Scientist: What is the target?

Colleague: A cyclase/dehydrase from Actinomycetes, possibly just one domain of it. The site spans a strand and a helical stretch, both rich in aromatic residues.

Scientist: The target sequence is MPTRVLVNTFHVAADPKEVFDHLATPESYVGLSPLVVAVRDVDRSDPDVVRYTSIERFAFGPFRYDNPIAVTLRTDGLAVYGEVRSPGRVRMRYRFDLSPEDGGTRVEDRLELTAPWFLTRFAAGQARRVQLARAGILAERLAVRTG

The starting design, a 67-residue minibinder, is MSKREQVRDALETLIDFYDSFGSDSPNAEIILGLIEELFEDADNEDNEEKLEELLQYALDFVKKIQN

Folding the sequences together gives this model.
Amino acid sequence: MPTRVLVNTFHVAADPKEVFDHLATPESYVGLSPLVVAVRDVDRSDPDVVRYTSIERFAFGPFRYDNPIAVTLRTDGLAVYGEVRSPGRVRMRYRFDLSPEDGGTRVEDRLELTAPWFLTRFAAGQARRVQLARAGILAERLAVRTG
Amino acid sequence: MSKREQVRDALETLIDFYDSFGSDSPNAEIILGLIEELFEDADNEDNEEKLEELLQYALDFVKKIQN
């Protein structure tokens, strides 16, 4: 199955520790990934990995559909990373790298998407939209705390 | 029927379903966009193993909307 890499680099006007603490908290992803409406079944029993279910909500016409997604979350220093498994044989490996820079934190948001050949372009487009949206939301959420 | 024709038949079923929601359904528009890409993929792919993979996906999708 083909693999695509998507990278977005942006600035958050907050201390790297604050950005790290936010991204290392599964519940913080509610509304950060725009379709995520809930996080549930957070399992911290393994000290090396947090496992949880992310609920994405889709609405079309009179129907609402909640899509459960299995997520792992690991940390390494100020990095936050893990795996996301979606229905339809789409898998993502995500990684946030955080480093200090003037006025806050440089965030590198890396997504590695694996999907069947006929889904790669579509899935990459959707993933890029989410990646860009969460950069704006994260920056807005945390910048208020410094001002 | 060829695998390409079977893919097209399955995708037409999906189009009929999602078209029924009208233009005010943004998620239906996204899914219709995917289906249009799958039509193009089916028309431009000659590898039978790849077409079979696409066919199985389309058929699974059809099963989901019928439940």

Colleague: All structures and binding effects here are computed predictions, not experimental findings.

Scientist: What do the binder changes N27S and E37D do? In helix 2, Asn27 lies against target Phe58, Ala59 and Phe60, hydrogen-bonding to Ala59's backbone. Glu37 grazes target Arg121 and Phe122.

Colleague: The design comes out behind in the prediction, so the start remains the running best. No reliable pose emerges to explain why.

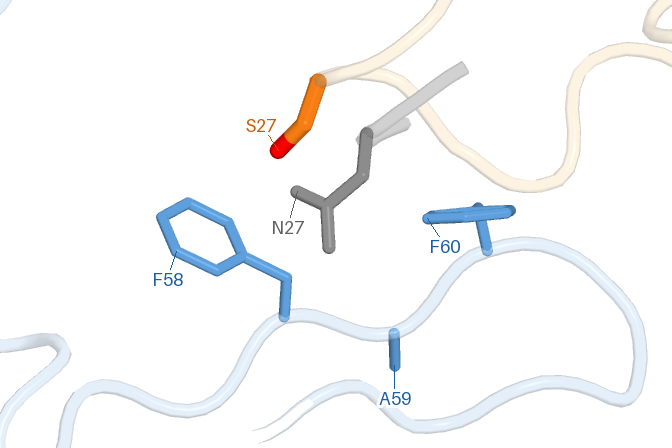
N27S overlaid on the earlier pose by target Phe58, Ala59 and Phe60, with the old side chain gray, the new orange and the target blue. Each close-up shows one of several predicted models, with close polar atoms joined by dashes; some don't hold up in repeat predictions, and the text doesn't count them.

Scientist: And S25N? Loop residue Ser25 hydrogen-bonds to target Gly61's backbone.

Colleague: The predicted effect is positive, making this the running best. Asn25 rests on target Phe60, perhaps through its longer reach, and binder Glu53 gains a hydrogen bond to target Trp117.

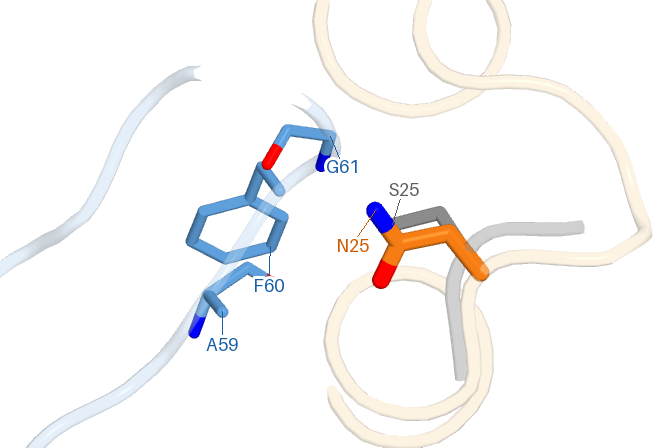
S25N beside target Ala59, Phe60 and Gly61.

Scientist: What about I31F, L34M and E40Q in helix 2? Ile31 touches target Phe60, Leu34 meets target Leu119 and Phe122, and Glu40 has no steady partner.

Colleague: The prediction is about level, so none is kept. Phe31 adds target Phe58, Met34 keeps the same partners and Gln40 stays free. Binder Lys64 gains target Tyr65, but Glu53 loses its hydrogen bond, so the effects may cancel.

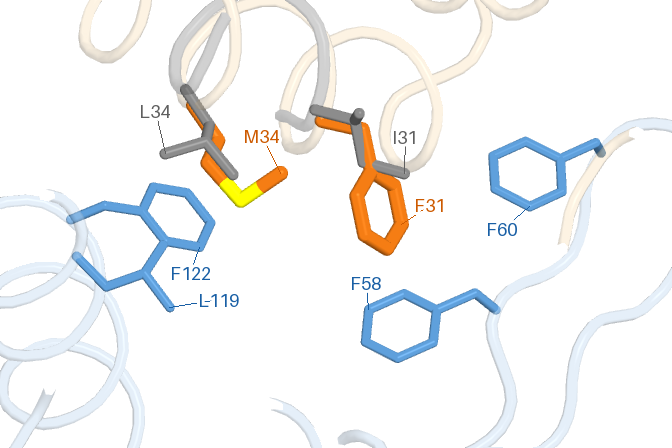
I31F and L34M with target Phe58, Phe60, Leu119 and Phe122.

Scientist: Y18F and Y57F? Tyr18 in helix 1 contacts target Phe60, and Tyr57 in helix 3 contacts target Phe118 and Leu119.

Colleague: This pair comes out ahead in the prediction and joins the running best. Both rings keep their partners. Shedding hydroxyls may suit these oily surfaces, though neither change is isolated.

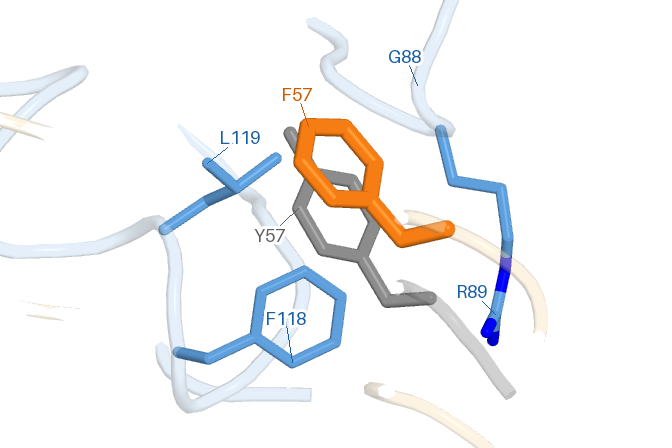
Y57F near target Phe118 and Leu119.

Scientist: How about F17V with E53W? Phe17 touches target Phe63, and Glu53 hydrogen-bonds to target Trp117.

Colleague: The predicted effect is strongly negative, and both are dropped. The pose is uncertain, so a gap left by valine or crowding by tryptophan is only a guess.

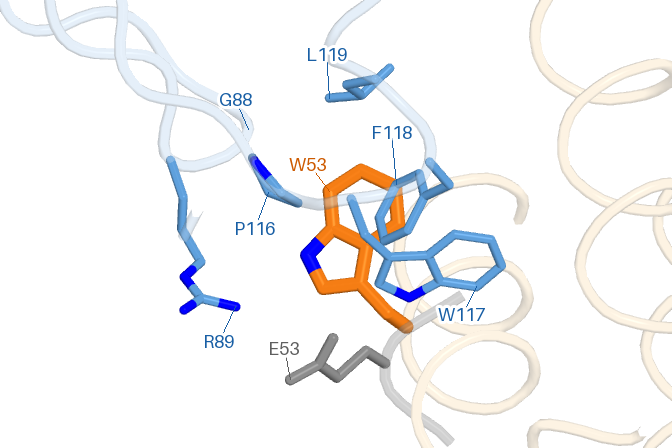
E53W overlaid on the earlier pose near target Trp117 and Phe118.

Scientist: Suppose N27S and E37D come with D41A. Asn27 now contacts target Ala59 and Phe60. Glu37 and Asp41 form salt bridges with target Arg121, and Asp41 also touches target Trp117.

Colleague: That comes out ahead in the prediction and becomes the running best. Ser27 keeps the backbone bond and adds target Phe58. Asp37 holds Arg121 and hydrogen-bonds to target Phe122's backbone. Ala41 stays on Trp117, while binder Glu40 picks up Arg121. Shorter side chains may let helix 2 settle closer. The background has also changed since the pair first appeared, so D41A cannot take sole credit.

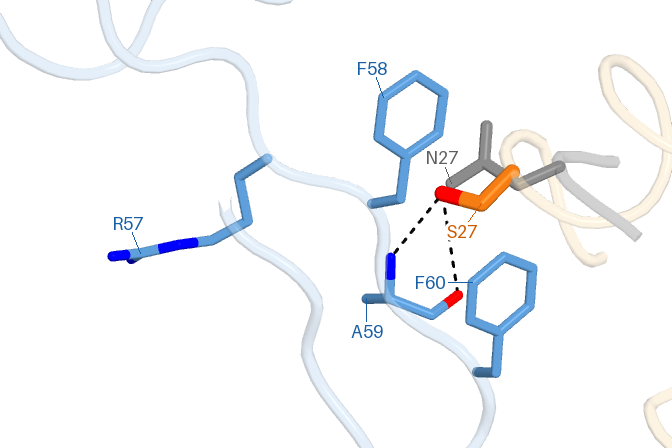
N27S against target Phe58, Ala59 and Phe60.

Scientist: F18E and N25G? Phe18 sits on target Phe60, and Asn25 now hydrogen-bonds to target Ala59's backbone.

Colleague: The design falls behind in the prediction and is set aside. Gly25 has no lasting contact, Glu18 puts a charge against Phe60, and binder Ser27 and Ala28 lose that ring. Any of these could be costly.

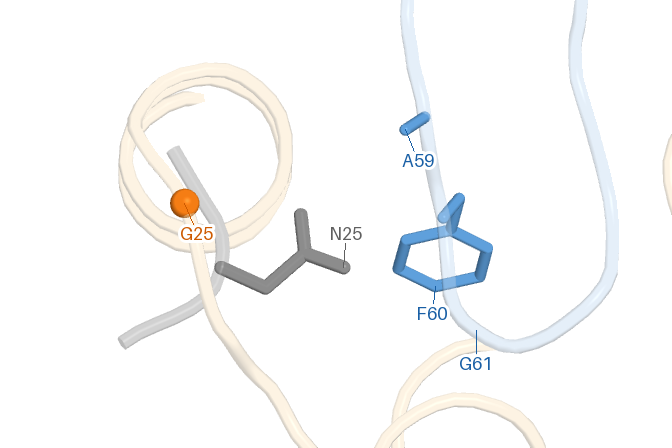
N25G beside target Ala59, Phe60 and Gly61.

Scientist: What of A41T and E45H? Ala41 and loop residue Glu45 both touch target Trp117.

Colleague: Their predicted effect is negative, so neither stays. Both still meet Trp117, and Thr41 adds target Phe118. However, binder Ile30 loses target Phe122, and Glu53 trades target Arg89 and Phe118 for a Trp117 hydrogen bond. The added bulk may shift the binder.

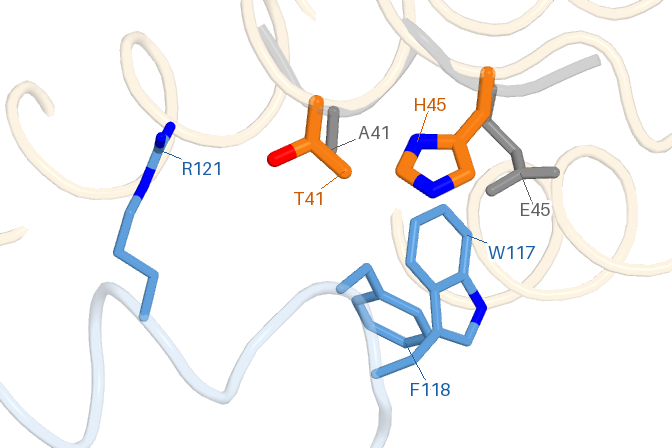
A41T and E45H near target Trp117, Phe118 and Arg121.

Scientist: F21M with L54I? Phe21 in helix 1 meets target Phe60, and Leu54 in helix 3 meets target Trp117 and Phe118.

Colleague: They come out behind in the prediction and are discarded. Their partners are unchanged, but binder Glu53 swaps its salt bridge with target Arg89 for a hydrogen bond to Trp117. Side-chain shape may matter as well as oiliness.

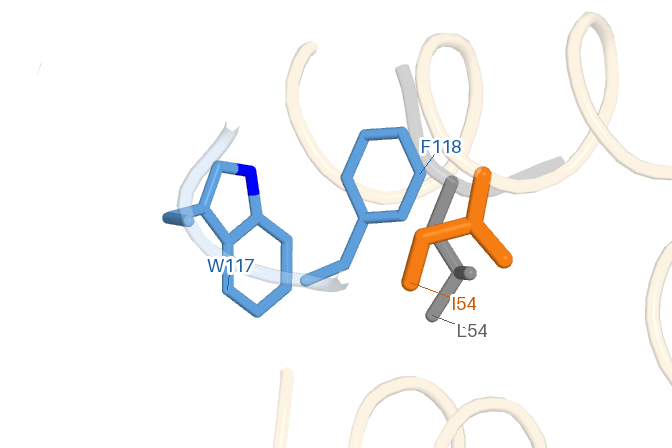
L54I against target Trp117 and Phe118.

Scientist: G33K and E40D, in helix 2? Gly33 only brushes target Phe122, and Glu40 pairs with target Arg121.

Colleague: The predicted effect is positive, and both enter the running best. Lys33 lies against Phe122, Asp40 keeps the salt bridge, and binder Ala41 gains target Phe118. Lysine may cover the ring and steady the helix, but the credit cannot be divided.

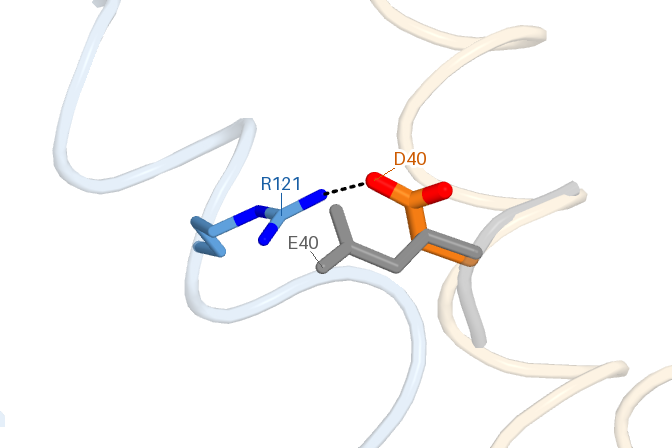
E40D beside target Arg121.

Scientist: K50R and D60E, in helix 3? Lys50 lies against target Trp117 and hydrogen-bonds to it through its own backbone. Asp60 has no regular partner.

Colleague: Predicted binding is much the same, so the running best stands. Arg50 keeps both contacts, as might be expected of a backbone bond and a similar side chain. Glu60 stays free, and Ala41 loses target Phe118.

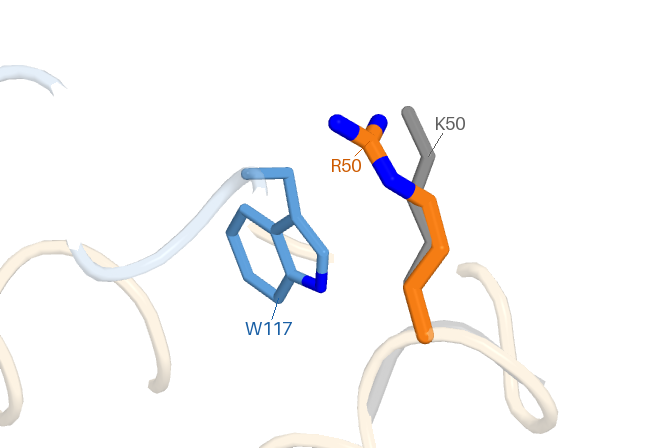
K50R beside target Trp117.

Scientist: Q6R? Gln6 in helix 1 makes no steady target contact.

Colleague: The predicted effect is neutral, and it is not kept. Arg6 also appears too distant to matter.

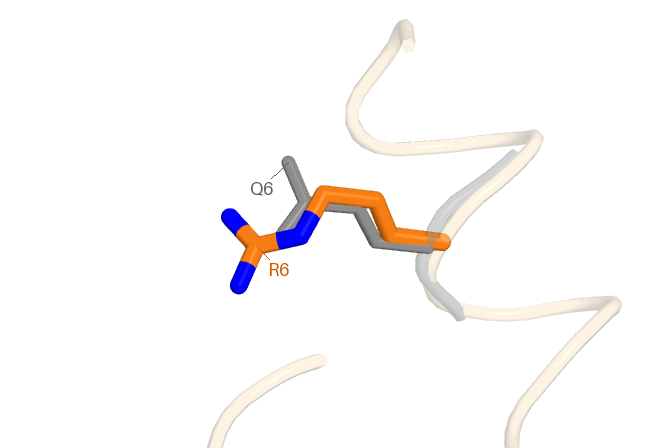
Q6R, with no target residue close enough to draw.

Scientist: S27F and K33I? Ser27 nestles against target Phe58 through Phe60, bonded to Ala59's backbone, and Lys33 covers target Phe122.

Colleague: The prediction puts this behind, so both go. Phe27 adds target Leu35 but lacks the hydrogen bond. Ile33 stays on Phe122, which binder Asp37 no longer packs against. Extra oily surface may not repay the lost bond.

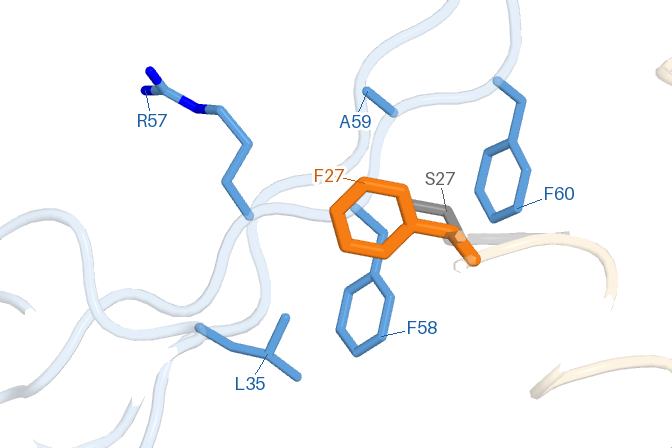
S27F among target Leu35, Phe58, Ala59 and Phe60.

Scientist: A28K and D40E? Ala28 in helix 2 touches target Phe60, and Asp40 pairs with target Arg121.

Colleague: The predicted effect is negative, and the running best holds. Lys28 hardly reaches Phe60. Glu40 retains its salt bridge, but binder Asp37 loses its own, suggesting the shorter acid shares Arg121 better here.

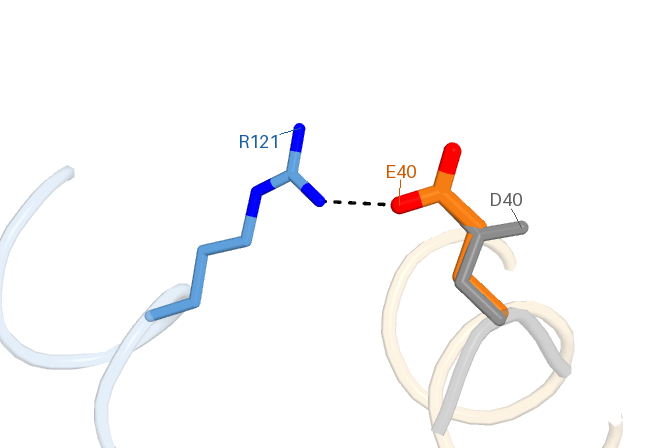
D40E beside target Arg121.

Scientist: What if those contacts, Ser27 with the target strand and Asp40 with target Arg121, face S27R and D40Y?

Colleague: The design comes out far behind in the prediction and is dropped. Arg27 leaves Phe58 through Phe60 for target Leu35 and target Arg57's backbone. Tyr40 touches Arg121 without pairing its charge. Helix 1 gains contacts, but these probably cannot replace both polar anchors.

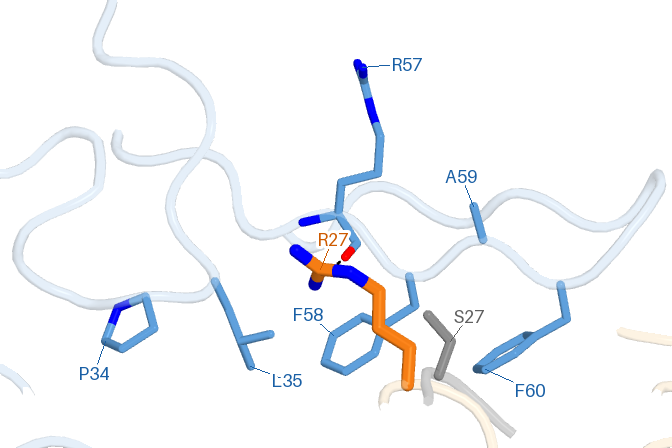
S27R near target Leu35, Arg57 and Phe58 through Phe60.

Scientist: F21M, A28G and F57Y? Phe21 and Ala28 touch target Phe60, while Phe57 meets target Phe118 and Leu119.

Colleague: Together their predicted effect is negative, so none carries forward. Met21 moves to target Phe63, Gly28 only skims Ala59 and Phe60, and Tyr57 keeps its partners. Leaving Phe60 less covered or restoring the hydroxyl could be responsible.

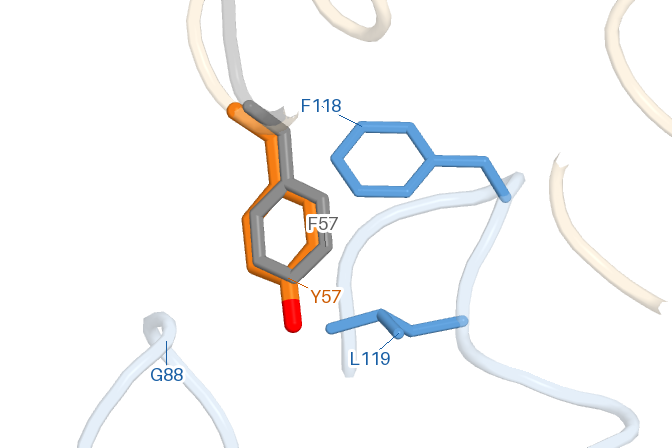
F57Y near target Phe118 and Leu119.

Scientist: I30V and K50Y? Ile30 in helix 2 spans target Leu35, Phe58 and Phe122, and Lys50 holds target Trp117.

Colleague: This comes out behind in the prediction and is not adopted. Val30 reaches only Phe122, Tyr50 preserves the Trp117 contacts, and binder Ala41 loses target Phe118. Valine may be too short to link the strand and helix.

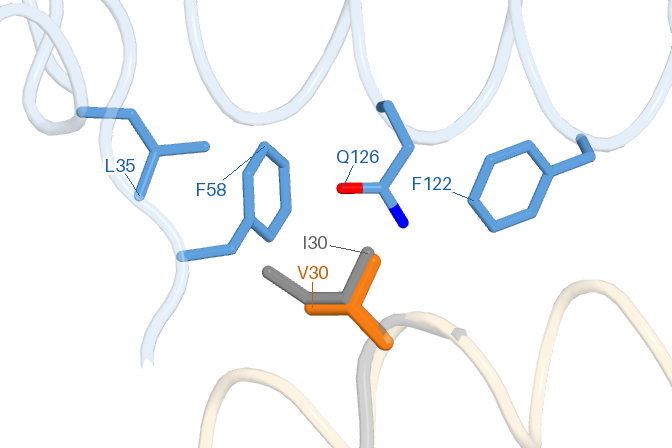
I30V near target Leu35, Phe58 and Phe122.

Scientist: And E29K? Glu29 in helix 2 has no consistent target partner.

Colleague: The prediction is essentially unchanged, as is the running best. Lys29 finds no partner either, which probably makes the charge reversal harmless.

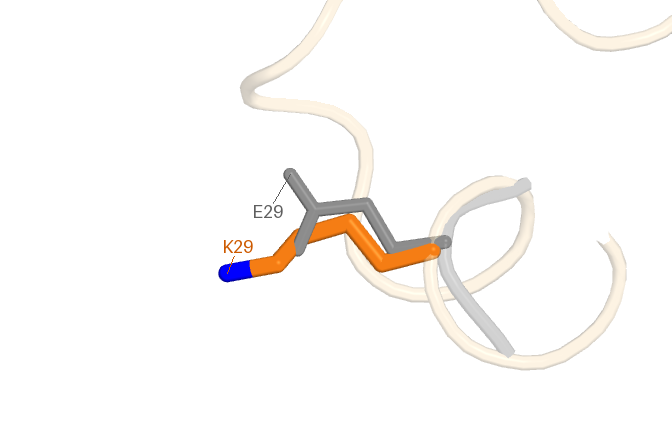
E29K, with no target residue near enough to show.

Scientist: Which design is best overall?

Colleague: The one carrying Y18F, S25N, N27S, G33K, E37D, E40D, D41A and Y57F. It comes out far ahead of the start in the prediction, with a confidently modelled interface.

Its sequence is MSKREQVRDALETLIDFFDSFGSDNPSAEIILKLIEDLFDAADNEDNEEKLEELLQFALDFVKKIQN

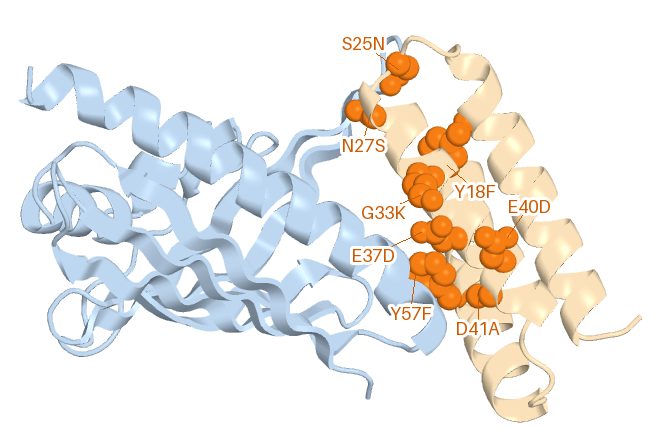
The final complex, with the target pale blue, the binder pale orange and side chains differing from the start as orange spheres.

Scientist: So what does this target want from a binder?

Colleague: The predictions favor nonpolar cover for its aromatic rings, though most changes come in groups, leaving individual roles inferred. Binder Phe18, Phe21, Ala28 and Ile31 surround target Phe60. Binder Ile30 reaches from target Phe58 to Phe122, which Lys33 and Leu34 also cover. Binder Leu38, Ala41, Glu45, Lys50, Leu54 and Phe57 enclose the target's Trp117 to Leu119 stretch.

They also favor compact polar anchors: binder Asn25 and Ser27 on target Ala59's backbone, Asp37 and Asp40 on target Arg121, and Glu53 on target Arg89. They disfavor designs with bulk at binder positions 27 or 41, a charge at 18 or 28, a shorter side chain at 30, or the loss of those salt bridges.